Mutating a nanobody against the toxin CcdB

The starting design is a 118-residue nanobody that sits against strands, loops and a little helix of its target, the toxin CcdB. All structures and outcomes here are computed, and none has been checked by experiment.

Target sequence: MSQFCVYANADPASRRAVPCWLNVQSDLIDTVESRVVVPLLPPEQAGPLLTRLMPALPVAGETMVMDTAQITSVPMQMLGPQVANLSSERLLIIEALDFLTHGI

Starting nanobody: EVQLVESGGGLVQPGGSLTLSCAASGSIVDINAMAWYRQAPGKKRELVAGISSDGSTNYMDSVKGRFTISRDNAKNSVYLQMNSLRAEDTAVYYCAAYDFYDSGDVYWGQGTLVTVSS

Folding the sequences together gives this model.
């Protein structure tokens, strides 16, 4: 599992609400059985967007919204196959995380 | 709904190679990710390799450099090339298709057995 990669949600109970997870955990940090992730939501679920906190991201040709305030830790079993690599969007993702934690 | 049929499993000696195939009943172009899972006796099913619709791949650590996932959208097929096989690779291998935009459904094949033994 690599930082800024997007993984399908492997949990059938939550997959409809949260189709995929954005891994925001640094590759230098190995928590073994878990990863720190942010839910990616379909745009119709996000409502009016706060572009700094909830940026729109391109995921495999579709637009998804980073639900930054719902950042969480998930077991590795909840991470399915990789669906996208968003390393090219790293500055937008980091800006959203910084806004969440610092307000700037 | 997409139906998936795996083939190519069998008995192989350690160090040998196999190619697994997964044929889909319909187009895989809009499927968000295709994956190979495996389940050894007494163990949980684990993700072996995944390939996204844009061709990005991910592998479990123990198979990196030995296994290669690929997809052929024109043939609606996904492949797993397995090289340098080890006894611990013995498992039933399953093809999976993740279509999380429509219904959140995951479609599974019936599995194909790979046995790595002297």

Numbering runs sequentially along each chain, without an antibody scheme. The binder's A33 and A35 in CDR1 rest on target P81, and framework L47 on target G80. In CDR2, S52 meets target V83, while N58 hydrogen-bonds to the backbone of target Q82.

In CDR3, Y98 lies against target A8 and P81, and F100 against target P19, C20 and V83. Y101 reaches target V59 and E62, while G104 and V106 meet target R15. Each candidate mutates the parent, meaning the best nanobody so far.

With I51L, S53G and Y101F, the predicted bond with the target is about as strong as the parent's. Position 101 loses its hydrogen bond to the backbone of target V59 but lies against target V59, A60, E62 and M64, perhaps an even trade. Positions 51 and 53 have little contact either way. The parent stays.

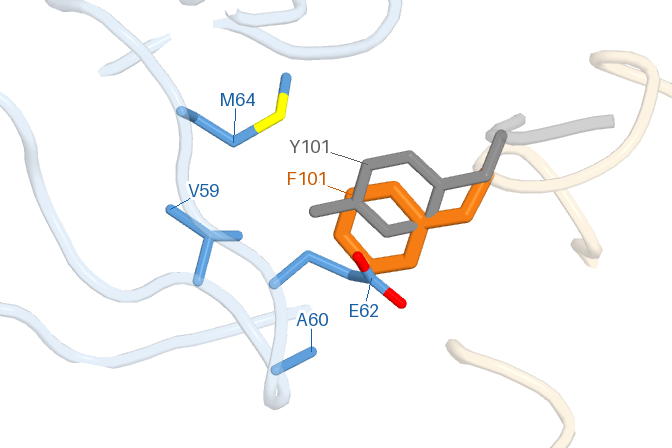
Y101F beside target V59, A60, E62 and M64, with the old side chain gray, the new one orange and target residues blue. Throughout, dashed lines are the polar contacts of just the one model drawn; the description keeps to bonds found in a majority of the models.

Relative to the parent, N58I with Y101F makes a far poorer predicted binder, with no reliable placement on the target. Isoleucine cannot reproduce asparagine's hydrogen bond to the backbone of target Q82. Since Y101F is tolerated in the previous candidate, N58I is the likelier cause.

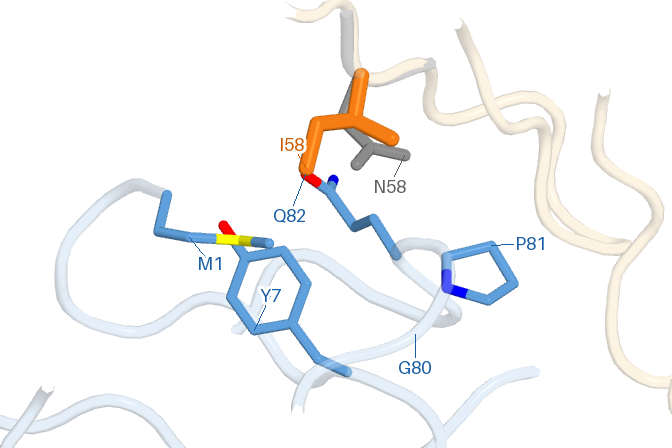
N58I, overlaid on the parent's pose, near target G80, P81 and Q82.

The way I see it, combining A35W, F100V and Y101N is a large loss for predicted binding. No dependable pose emerges. Tryptophan may crowd target P81 where alanine fits, while the other mutations remove aromatic rings from target P19, V83 and E62.

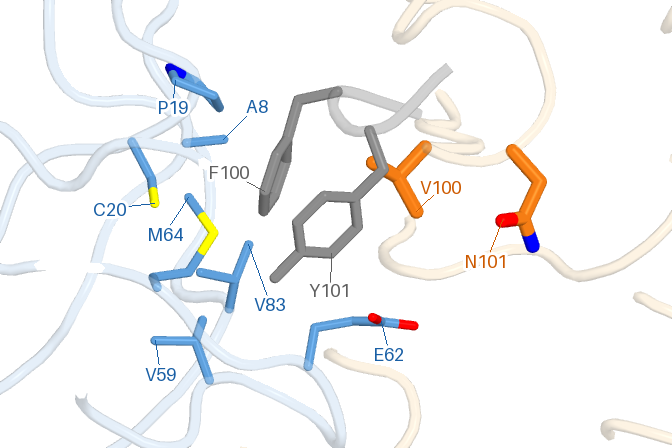
F100V and Y101N, overlaid on the parent's pose, near target P19, E62 and V83.

Basically, Y98L with F100W pushes predicted binding sharply downward. The model cannot settle the complex. Losing the ring against target A8 and P81 could be responsible, as could enlarging the one beside target P19.

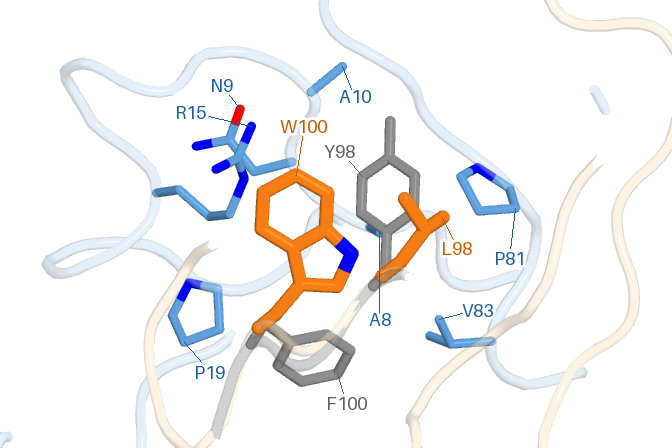
Y98L and F100W, overlaid on the parent's pose, near target A8, P19 and P81.

Once Y98W and D105Y are made, the binder is expected to grip far more loosely than the parent. Its placement becomes uncertain. D105 only grazes target R15, so I suspect tryptophan fits poorly in tyrosine's place against target A8 and P81.

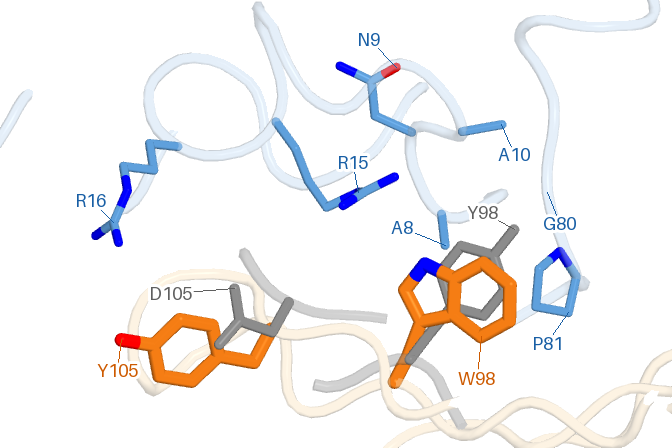
Y98W and D105Y near target A8, R15, R16 and P81.

In the F100L, Y101R and D102P candidate, the modelled bond is stronger than the parent's. L100 meets target A8, where phenylalanine met target P19, C20 and V83. R101 gives up tyrosine's contacts, and neither it nor P102 touches the target steadily here. The contacts do not explain the gain, though proline might stiffen the loop. All three mutations carry forward.

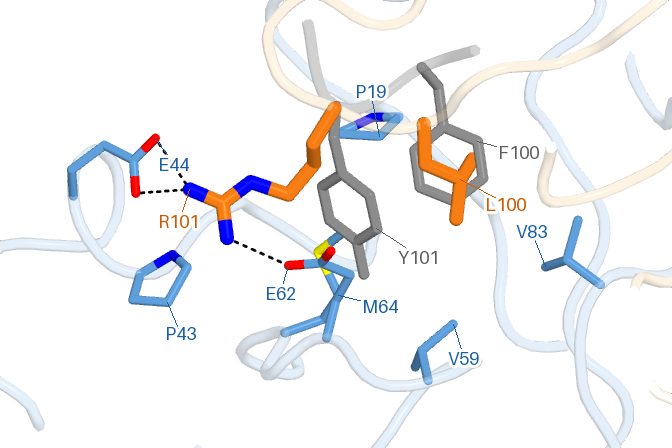
F100L and Y101R near target P19, E44, E62 and M64.

G104A makes the nanobody a better predicted binder than its parent. Glycine has no lasting contact in this parent, whereas alanine rests on target R15 and P19. Binder N32 also gains target V83 and S103 hydrogen-bonds to target R16, although N58 loses its packing against target Q82. The added methyl plausibly fills a small gap and restrains the loop. G104A is kept.

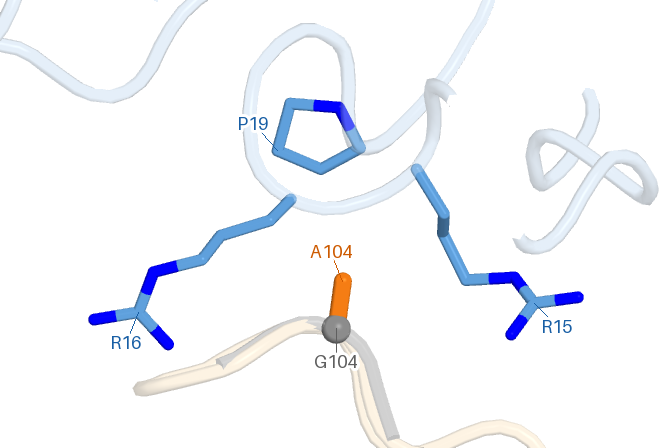
G104A beside target R15, R16 and P19.

As I read it, S52W, L100W and A104Q together are a heavy loss for predicted binding. No trustworthy pose remains. All three enlarge side chains already touching the target, around its V83, P19 and R15, so crowding is a reasonable guess.

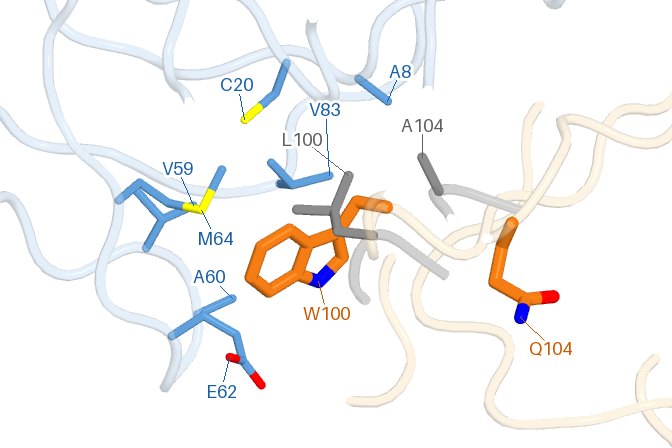
L100W and A104Q with target A8, C20, M64 and V83.

In short, S56Y with D105N pushes predicted binding upward. Serine only brushes target Q82, but tyrosine spreads across target Q82, V83, A84 and N85, as a flat ring can along a strand. Binder N58 adds a hydrogen bond to the backbone of target G80 and closer packing, while N32 and L100 shed some contacts. Position 105 makes no steady contact, so tyrosine probably contributes more. This candidate becomes the parent.

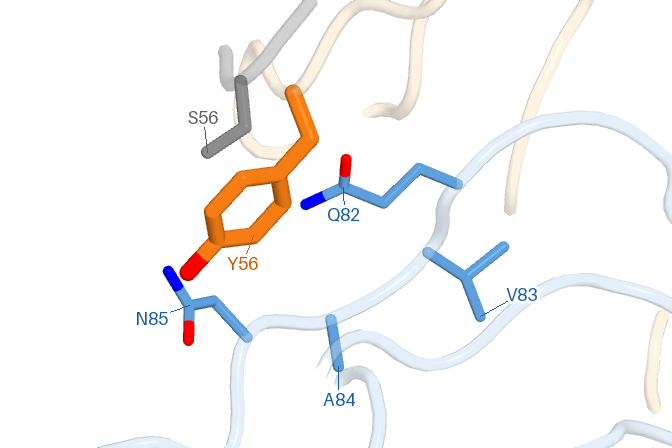
S56Y beside target Q82, V83, A84 and N85.

Once M34L, Y98S and R101K are made, the predicted grip is far looser than the parent's, and the pose is unresolved. In this parent, Y98 covers target A8, A10 and P81, and R101 now forms salt bridges with target E44 and E62. Lysine keeps that charge and M34 is marginal at the interface, which points toward the missing tyrosine ring.

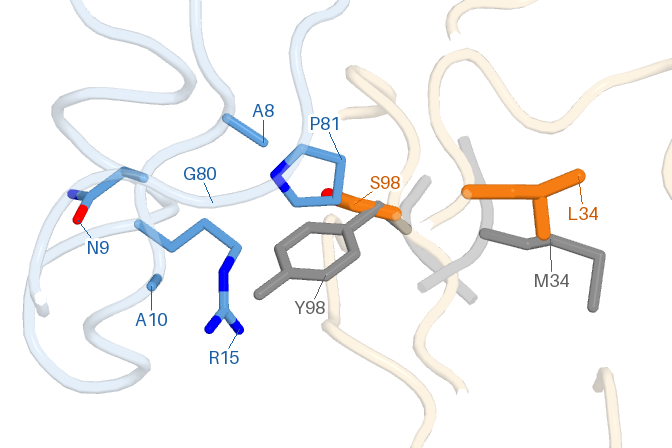
Y98S and M34L near target A8, A10 and P81.

In the Y56P, S103N and A104G candidate, the computed bond is far weaker than the parent's. Proline gives up tyrosine's spread along target Q82 to N85, and glycine loses alanine's packing and backbone hydrogen bond with target R15. Position 103 has little contact to lose, so the other two seem likelier causes.

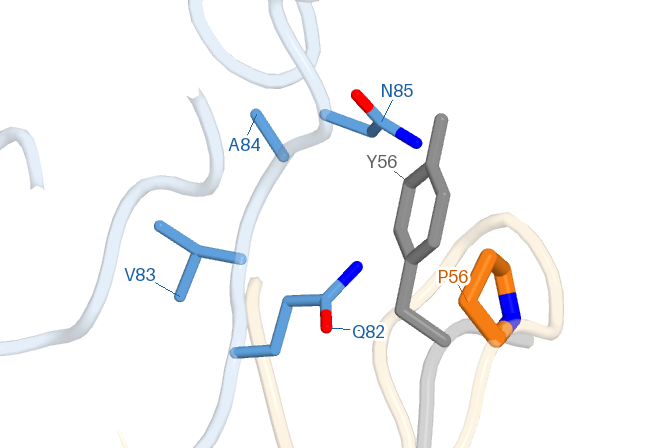
Y56P beside target Q82, V83, A84 and N85.

Relative to the parent, M34I makes an equivalent predicted binder. A faint touch on target P81 disappears, while L100 and A104 pick up target P19. Position 34 appears peripheral, and the parent stays.

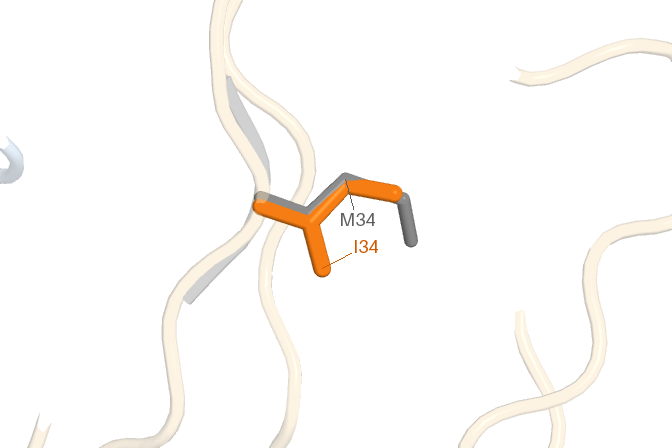
M34I, with no target residue close enough to draw.

To my eye, G50F with A104E is a large loss for modelled binding. The binder finds no convincing placement. G50 sits just beside target P81, where a ring may not fit, and glutamate may be too large for alanine's spot despite the positive target R15.

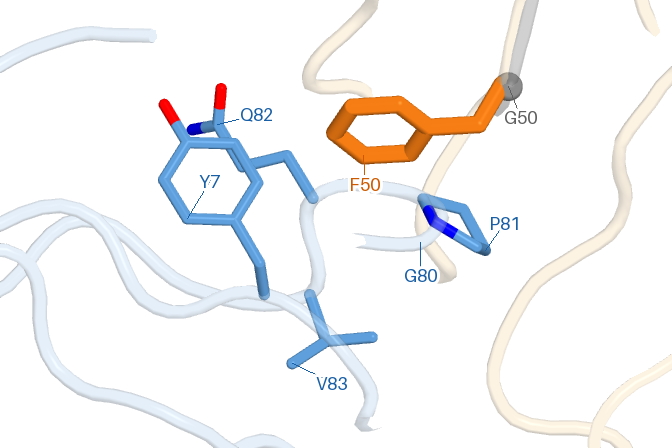
G50F, overlaid on the parent's pose, near target G80, P81 and Q82.

Basically, combining Y56Q, T57H and V106E pushes predicted binding downward. E106 gains a salt bridge with target R15, but Q56 merely skims target Q82 and N85, and N58 loses its bond to target G80. Position 57 stays marginal. The new charge pair apparently cannot repay the lost packing.

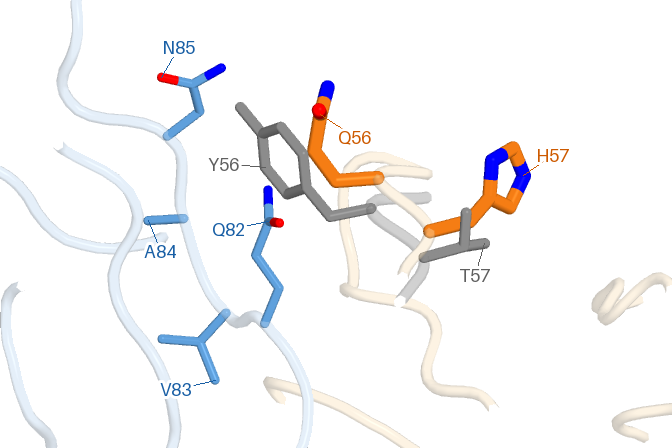
Y56Q and T57H near target Q82, V83, A84 and N85.

With D54E and L100Y in place, the binder is expected to hold more loosely than the parent. E54 gains contact with target A60, but Y100 abandons leucine's place on target A8 and V83 and hardly reaches target E62. The larger, more polar ring may suit that nonpolar patch poorly.

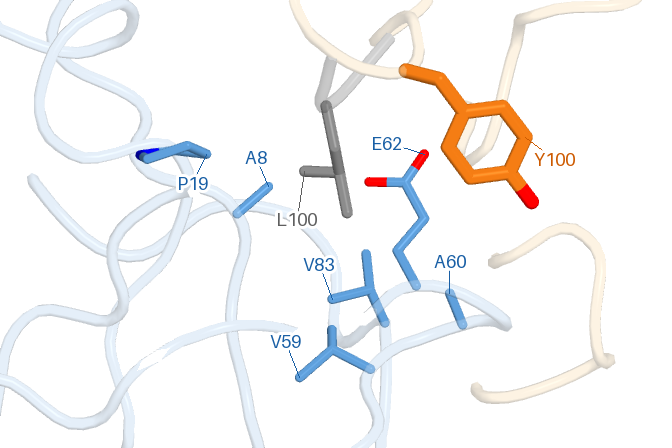
L100Y near target A8, E62 and V83.

In the Y56S, L100F and A104G candidate, the predicted bond is far weaker than the parent's. F100 touches more of the target than leucine does, but S56 and G104 barely reach target Q82 and R15, respectively, and R101 loses its salt bridge to target E44. Extra contact at one position need not rescue an interface.

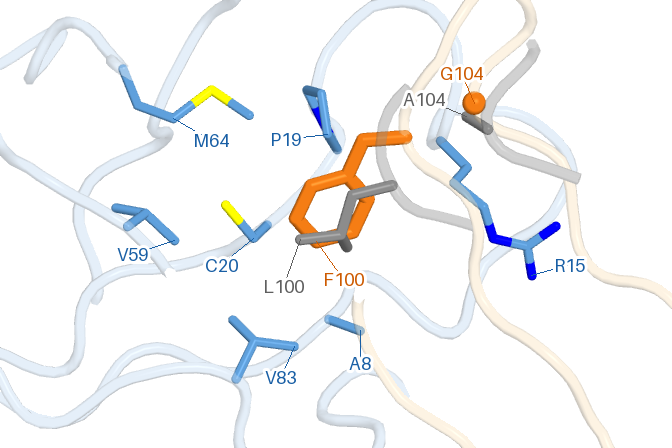
L100F and A104G near target A8, R15, P19 and V83.

Compared with the parent, R101L with S103G gives an equivalent predicted binder. Leucine trades the salt bridges to target E44 and E62 for packing across target P19, P42, E62 and M64, suggesting that nonpolar contact can substitute for charge. Position 103 still just brushes target R16. The parent stays.

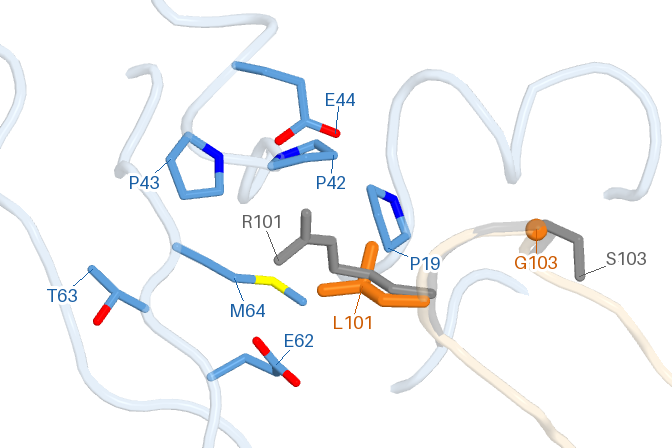
R101L and S103G near target P19, P42, E44, E62 and M64.

The best design overall carries S56Y, F100L, Y101R, D102P, G104A and D105N. It is predicted to bind far better than the start, with a confidently modelled interface.

Final nanobody: EVQLVESGGGLVQPGGSLTLSCAASGSIVDINAMAWYRQAPGKKRELVAGISSDGYTNYMDSVKGRFTISRDNAKNSVYLQMNSLRAEDTAVYYCAAYDLRPSANVYWGQGTLVTVSS

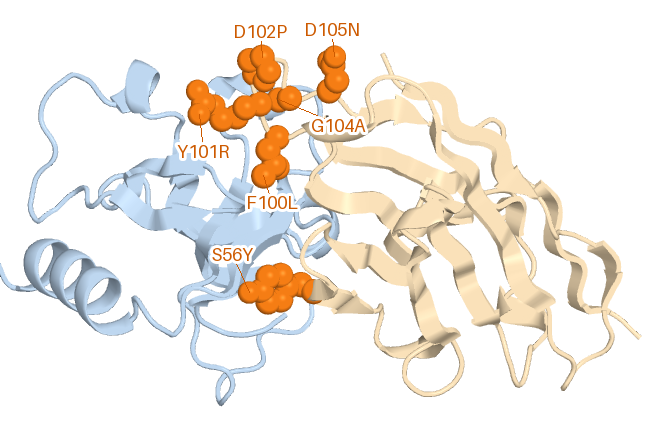
The final complex, with the target pale blue, the binder pale orange and side chains that differ from the start as orange spheres.

For this target, the predictions favor a close fit around its G80 to Q82 loop: small binder residues at 33, 35 and 50, leucine at 47, asparagine at 58 for backbone hydrogen bonds, and tyrosine at 98. They also favor tyrosine at 56 along target Q82 to N85, leucine at 100 against target A8 and V83, and alanine at 104, alongside V106, against target R15. Position 101 is more permissive, accepting arginine or leucine.

They disfavor replacing binder Y56, N58 or Y98, returning 104 to glycine, and putting bulky side chains at 35, 50, 52 or 104, or tryptophan or tyrosine at 100. Most of these cautions come from combined mutations, so the blame on any one position remains an inference.